Designing a minibinder against a bacterial amidohydrolase-related protein

The target, a bacterial amidohydrolase-related domain-containing protein, poses a problem of mixed chemistry. Its site sets greasy side chains among small hydroxyl groups and positively charged lysines and arginines, so a binder must cover nonpolar surface without stranding polar groups. Every structure and outcome here is computed, and none is measured.

Target sequence: MNPEVYEKYEIIDAHSHIFPDKIADTATDSIGHFYDMPMNNRGFSEKLIEAGSRIGVKKYLVCSTATSPRQTNNINHFIAQECEKHKCFYGFGTTHADSEDLEADIEQIISLGLHGVKLHPDFQKFNADSPEAFRIYELMEGRLPLLIHCGDARYDYSAPFRIKSIHDNFPKLQILAAHLGGYQQWDEAEKTLAGLENVRFDVSSSLAFITPERAAALVRKYGIENCFFGSDFPMWSHEDELMRFLKLGFTEKENQMILADNFKAFLGLEV

Starting binder, 79 residues: SMSFAERTRRVIGGEASPQESKQLALDLKDAFDDNEFSDEEIELMGQADKQLWEKKKNGEPMTDEELFLLESFNDMFRQ

This is the structural model for those sequences.
């Protein structure tokens, strides 16, 4: 990409998946198989940094998902280790609705210096607003933000109405509702999630599927200050996602908010 | 005793019984969750996962054992 396109902006990627080198190729393939989509890249930390550098990304939210309660310890230590290696990473930890000791999971995430919790109800096979999941949010509210995958036309595990249920029951929980709040369910997400306090949205895995006009209208309905740029690496190219984002037609000030300033405000970082 | 790699090849080769295949999937998940796999074993499972997925994608006939093993691999690796 021509540097003149992005040099005027500070850019933060609010949504990236990484995996241990040992399993990164297989994990990448498994995600692509789940969505029946080609993966743009492979889920290695070094490849994330290489890809993001092509559009001048300065910081990355990095996460991985425990599909079994027994995986949480190893994943959280892996993410923390990668954050030690790469100071450009803001790590989110994992937990699982079936964990035998959710309090220990949350305390581990905090003690490791991780900045929040990522959940993926469709991968982890739980209803986002189940009683077991509420136990997680109770432990997080007022302490850690939630990044949650939202939407899938095939399932309702992470449907927008469940995300609203989380907000209604845990109004102080800061929620980043991924994929404009509803992958494949953007109309329902708009009706259900727009205007909720403490609910923000990333644009990852959305801009390739809806028109620039529809995406821009949705972002304005949610509020410019509530939306974040993200790639959903390794699925999408950083260059392609930035080009799609810039076609939305926001002002340079609005672009700067979505590309970095909103994420900094969300995590309580200095702007 | 037979390695995970050998047991996996038997399922894909159509040589494994339904009970042998179910036990393999349970054993693989247990070992994966405990971080008990070598780099070589992870590579072999990744190759098997890709092979089974391509078979499903191409509409080739699959046994219930192959489909169960494929789903087990997805659950292990989809992080």
């Amino acid at each position: 990409m021509n540097p003149e396109v992005y040099e005027k902006y500070e850019i933060i990627d609010a949504h990236s998946h990484i995996f241990p080198d040992k399993i990164a190729d297989t994990a990448t393939d498994s995600i692509g198989h789940f969505y029946d989509m080609p993966m743009n890249n492979r889920g290695f930390s070094e490849k994330l940094i290489e890809a993001g550098s092509r559009i001048g990304v300065k910081k990355y939210l990095v996460c991985s998902t425990a599909t079994s309660p027994r995986q949480t310890n190893n994943i959280n230590h892996f993410i923390a280790q990668e954050c030690e290696k790469h100071k450009c990473f803001y790590g989110f930890g994992t937990t699982h609705a079936d964990s035998e000791d959710l309090e220990a999971d949350i305390e581990q995430i905090i003690s490791l210096g991780l900045h929040g919790v990522k959940l993926h109800p469709d991968f982890q096979k739980f209803n986002a607003d189940s009683p077991e999941a509420f136990r997680i949010y109770e432990l997080m509210e007022g302490r850690l933000p939630l990044l949650i995958h939202c939407g899938d036309a095939r399932y309702d595990y992470s449907a927008p109405f469940r995300i609203k249920s989380i907000h209604d029951n845990f109004p102080k929980l800061q929620i980043l509702a991924a994929h404009l709040g509803g992958y494949q369910q953007w109309d329902e997400a708009e009706k259900t999630l727009a205007g909720l306090e403490n609910v923000r949205f990333d644009v990852s895995s959305s801009l390739a599927f809806i028109t620039p006009e529809r995406a821009a209208a949705l972002v304005r309905k949610y509020g410019i200050e509530n939306c974040f740029f993200g790639s959903d690496f390794p699925m999408w190219s950083h260059e392609d996602e930035l080009m799609r984002f810039l076609k939305l037609g926001f002002t340079e000030k609005e672009n700067q908010m979505i590309l970095a300033d909103n994420f900094k405000a969300f995590l309580g970082l200095e702007v | 005793s037979m390695s995970f790699a050998e047991r996996t090849r038997r399922v894909i080769g159509g040589e494994a019984s339904p009970q042998e295949s179910k036990q393999l999937a349970l054993d693989l998940k247990d070992a994966f969750d405990d971080n008990e796999f070598s780099d070589e074993e992870i590579e072999l499972m990744g190759q098997a996962d890709k092979q089974l997925w391509e078979k499903k994608k191409n509409g080739e006939p699959m046994t219930d054992e192959e489909l169960f093993l494929l789903e087990s691999f997805n659950d292990m690796f989809r992080q």

Each design makes substitutions in the incumbent, the best binder so far.

Design 1. The predicted binding outcome for D33A with E71R, relative to the starting binder, is a loss. In helix 2, Ala33 still touches target Arg70 but cannot make the aspartate's hydrogen bonds to Ser68 and Gln71. In helix 4, reversing the charge at 71 removes a salt bridge to target Lys125. Either could be responsible.

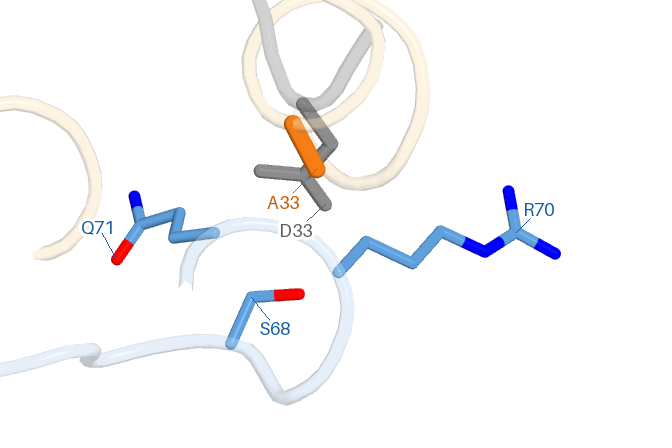
D33A beside target Ser68, Arg70 and Gln71, with the old side chain gray, the new one orange and target residues blue. Throughout, dashed lines are the polar contacts of just the one model drawn; the text goes by what most predictions agree on, which may be fewer bonds.

Design 2. Modelled engagement of the target by the F37I variant persists essentially unchanged. This loop residue hydrogen-bonds to target Lys22 through its backbone, which isoleucine does equally well, so the ring seems dispensable. The incumbent stays.

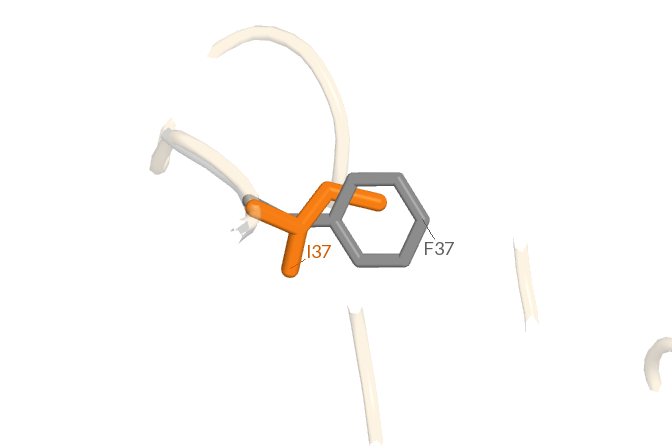
F37I, with no target residue near enough to be drawn.

Design 3. Judged against the incumbent, the F32I and G46M variant's predicted hold is far looser. Previously, Phe32 lies against target Ile23, and Gly46 in helix 3 grazes target Thr26. The variant cannot be placed reliably, so contacts offer no explanation.

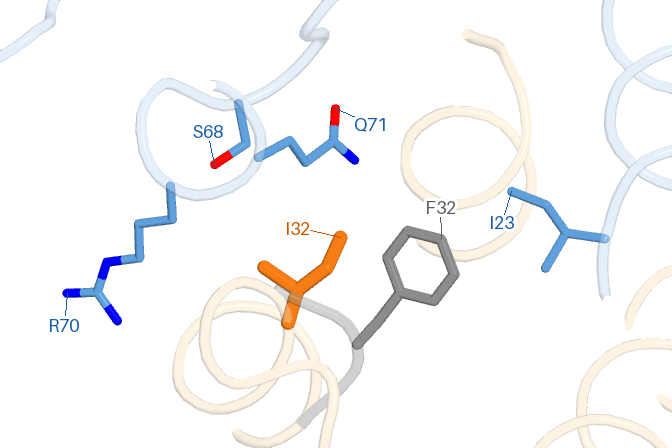
F32I with target Ile23, Ser68, Arg70 and Gln71.

Design 4. For F77Y with R78Q, the computed outcome is a large loss. Tyr77 retains the phenylalanine's contacts with target Ile23 and Thr26. In the binder's tail, Gln78 keeps target Phe34 and Phe123 and adds a backbone hydrogen bond to Thr67, but lets go of Ser30 and Ile31. A shorter polar side chain may cover this largely greasy patch poorly.

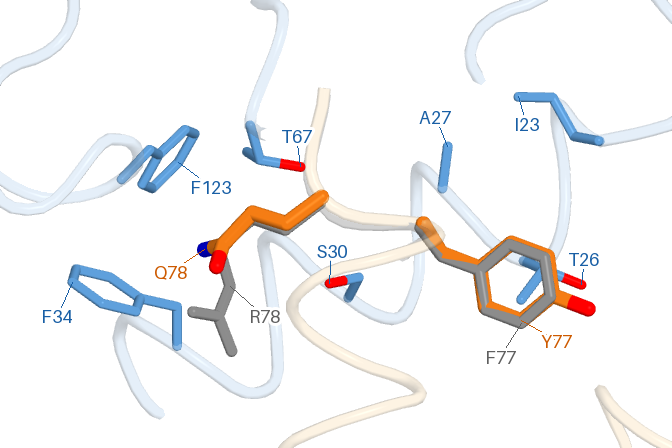
R78Q and F77Y with target Ile23, Thr26, Ser30, Phe34 and Phe123.

Design 5. Predicted engagement intensifies with N35D and R78L, and this design becomes the incumbent. Loop residue 35, formerly just brushing target Asn74, now forms a salt bridge with Lys22. Leu78 keeps the arginine's contacts with target Ser30, Ile31, Phe34 and Phe123, while its backbone hydrogen-bonds to Ser30 and Thr67. Leucine plausibly suits this patch by covering it without a charge, though neither substitution is tested alone.

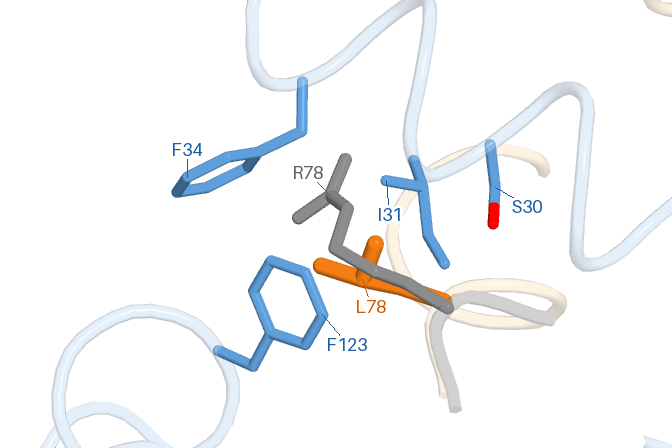
R78L among target Ser30, Ile31, Phe34 and Phe123.

Design 6. With F32Y and D34E, the expected hold is looser than the incumbent's. Residue 32 leaves target Ile23 for Arg70, while residue 34 abandons its salt bridge to Arg70 for Lys22 and Ile23. Binder Asp30 also loses Arg70. These modest chemical changes appear to reposition helix 2.

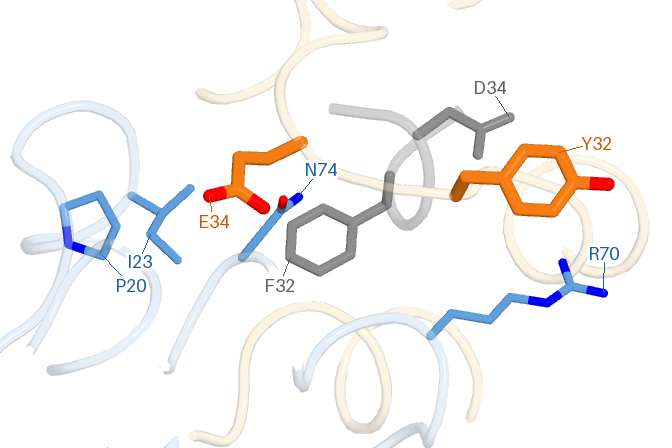
D34E and F32Y, the old binder overlaid on the new pose, with target Pro20, Ile23, Arg70 and Asn74.

Design 7. D75S with Q79I yields a predicted loss. Ser75 gives up the aspartate's salt bridge to target Lys125. Terminal Ile79 keeps target Phe19 and adds Ile23, Ala27 and Thr67, but backbone hydrogen bonding to Thr65 disappears, as does that from binder residues 77 and 78. Extra greasy contact apparently fails to repay the lost polar anchoring.

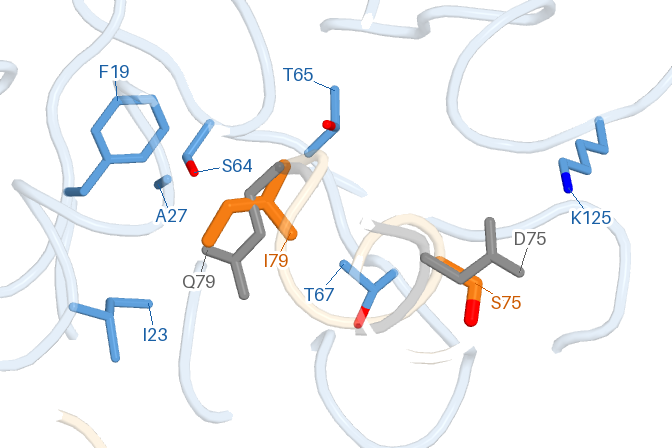
Q79I and D75S with target Phe19, Ile23, Thr65, Thr67 and Lys125.

Design 8. Modelled engagement strengthens with D33L and D39Y, and both are carried forward. Leu33 replaces hydrogen bonds with close packing across target Ser68, Arg70 and Gln71. In helix 3, Tyr39 rests against target Lys22, which Asp39 hardly reaches in the incumbent. Lysine and arginine have hydrocarbon stems, which may explain why these bulkier, uncharged neighbours suit them.

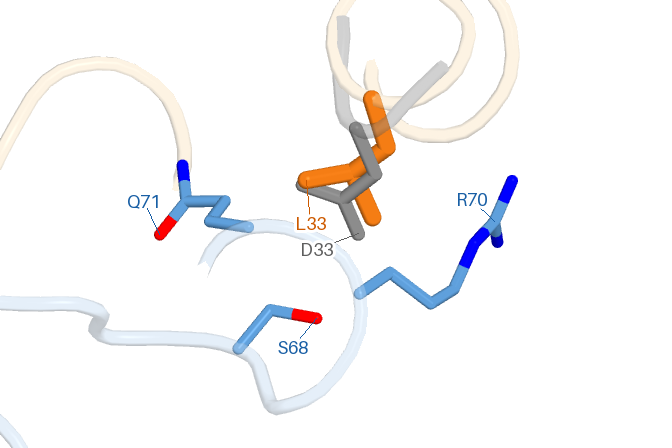
D33L against target Ser68, Arg70 and Gln71.

Design 9. Compared with the incumbent, L33Y with Q79D gives a far looser predicted hold. Tyr33 keeps only target Arg70, and Asp79 stays by target Phe19 but loses the glutamine's hydrogen bond to Ser64. Binder Asp30 and Asp34 lose their salt bridges to Arg70, and Phe32 leaves target Ile23. The ring may be too large, or the added charge unwelcome.

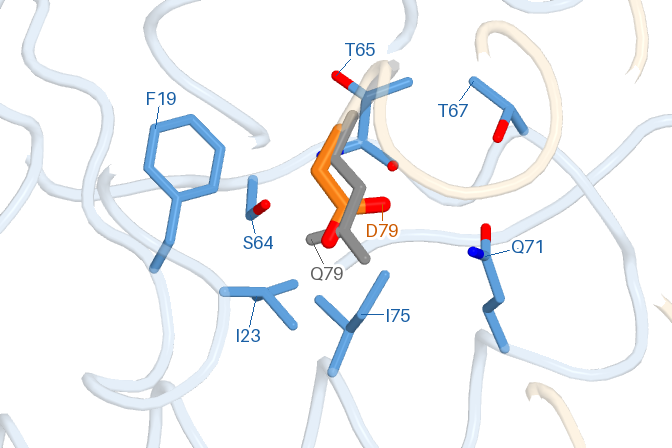
Q79D with target Phe19, Ser64, Thr65 and Ile75.

Design 10. The computed binding outcome for F37D is a large loss. The backbone hydrogen bond to target Lys22 survives, but binder Phe32 moves from target Ile23 to Arg70 and Gln71, and binder Asp30 loses its salt bridge. Since isoleucine was tolerated earlier, a hydrophobic side chain at 37 may support the loop and the adjoining helix.

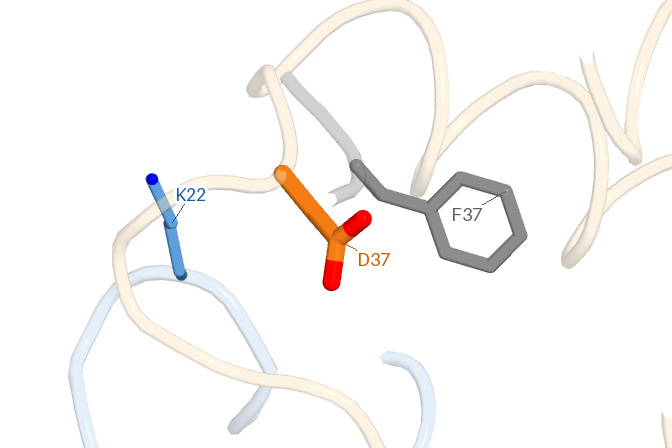
F37D near target Lys22.

Design 11. Predicted engagement wanes sharply with F77E. In the incumbent, Phe77 of helix 4 presses against target Thr26 and hydrogen-bonds through its backbone to Ser30. The variant has no trustworthy placement, so the cause is uncertain, but burying a carboxylate in place of a ring would be costly.

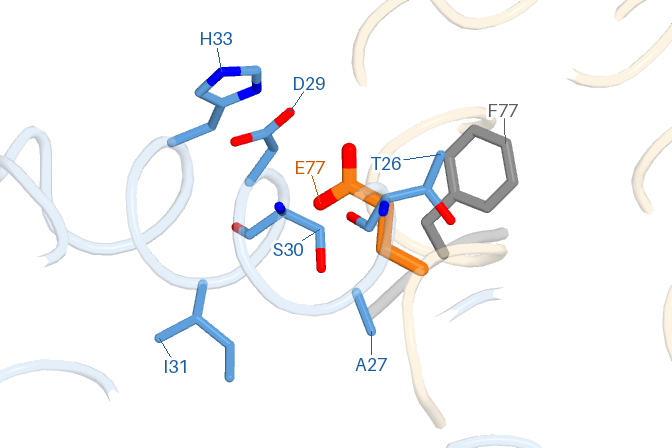
F77E overlaid on the earlier pose, with target Thr26, Ala27, Asp29 and Ser30.

Design 12. Against the incumbent, the D49Q variant's modelled hold is firmer, and the substitution is kept. Asp49 in helix 3 only skims target His33, whereas Gln49 lies against it and hydrogen-bonds to Ser30. Binder Phe77 also regains target Ile23, though the backbones of 77 and 78 release Ser30. The longer, neutral amide probably reaches better and may avoid repulsion from target Asp29.

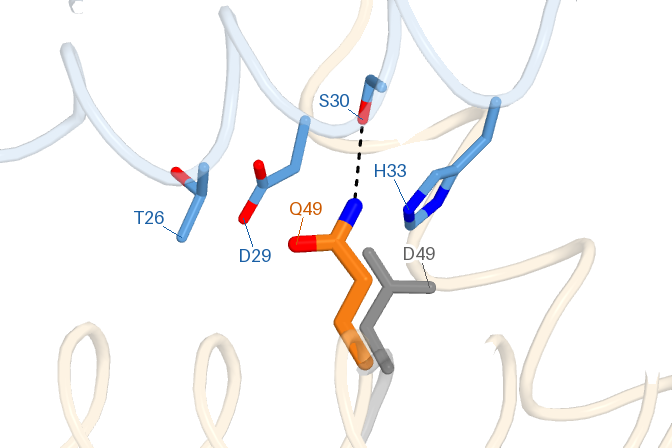
D49Q with target Thr26, Asp29, Ser30 and His33.

Design 13. L33D with W53R brings a large predicted loss. Asp33 shifts from target Ser68, Arg70 and Gln71 to Asn74. In helix 3, Arg53 hydrogen-bonds to target His33 but drops the tryptophan's contact with Asp36. Helix 2 again loses target Ile23 and its salt bridges to Arg70. The starting binder made those contacts with Asp33 present, so that reversion may not be the whole cause.

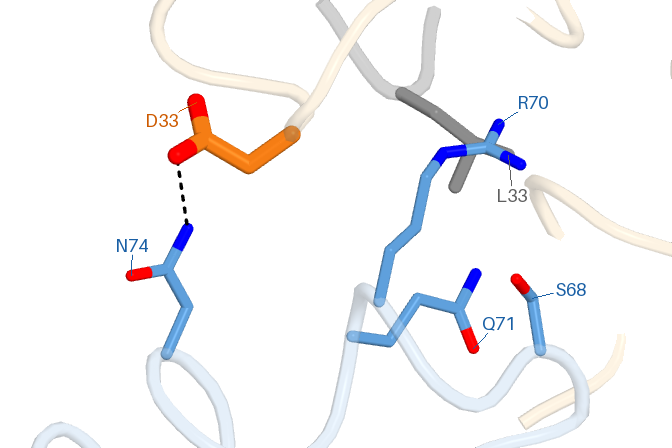
L33D with target Ser68, Arg70, Gln71 and Asn74.

Design 14. Expected engagement weakens with F77Y alone. Tyr77 keeps target Thr26 but loses Ile23, suggesting that the hydroxyl fits poorly here. The milder loss hints that R78Q contributed in design 4, although the backgrounds differ.

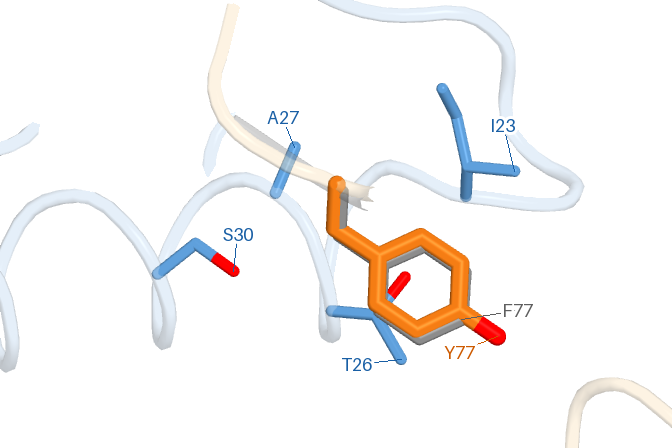
F77Y with target Ile23, Thr26, Ala27 and Ser30.

The best binder is design 12, carrying D33L, N35D, D39Y, D49Q and R78L. It is predicted to bind far better than the starting binder, with a confidently modelled interface.

Final sequence: SMSFAERTRRVIGGEASPQESKQLALDLKDAFLDDEFSYEEIELMGQAQKQLWEKKKNGEPMTDEELFLLESFNDMFLQ

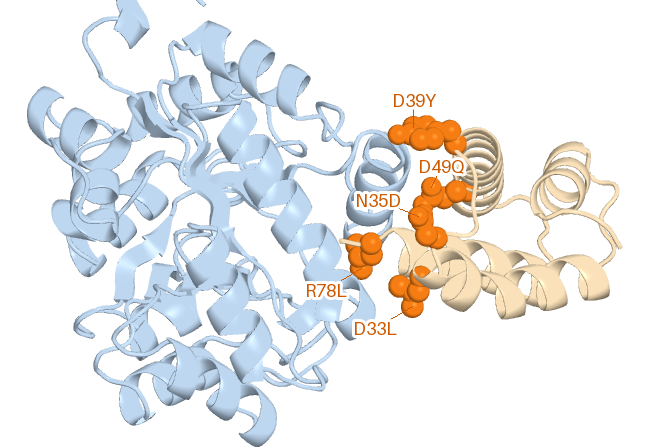
The final complex, target pale blue and binder pale orange, with substituted side chains as orange spheres.

The predictions favor nonpolar cover at the binder's main contact positions: phenylalanines at 32 and 77 against target Ile23, leucine at 78 against target Ile31, Phe34 and Phe123, and leucine at 33 across target Ser68, Arg70 and Gln71. Around these, they favor aspartates at binder 30 and 34 for target Arg70, and Asp35 and Tyr39 for target Lys22. Binder Gln49 and Gln79 supply neutral hydrogen bonds to target Ser30 and Ser64, while Trp53 covers target His33.

The evidence is cleanest for the positions changed singly: glutamine at 49, phenylalanine at 77 and a hydrophobic residue at 37. The other preferences rest on paired substitutions or modelled contacts. The predictions argue against acids at 37 or 77, tyrosine at 77, and changes that pull helix 2 away from target Ile23 and its salt bridges with Arg70.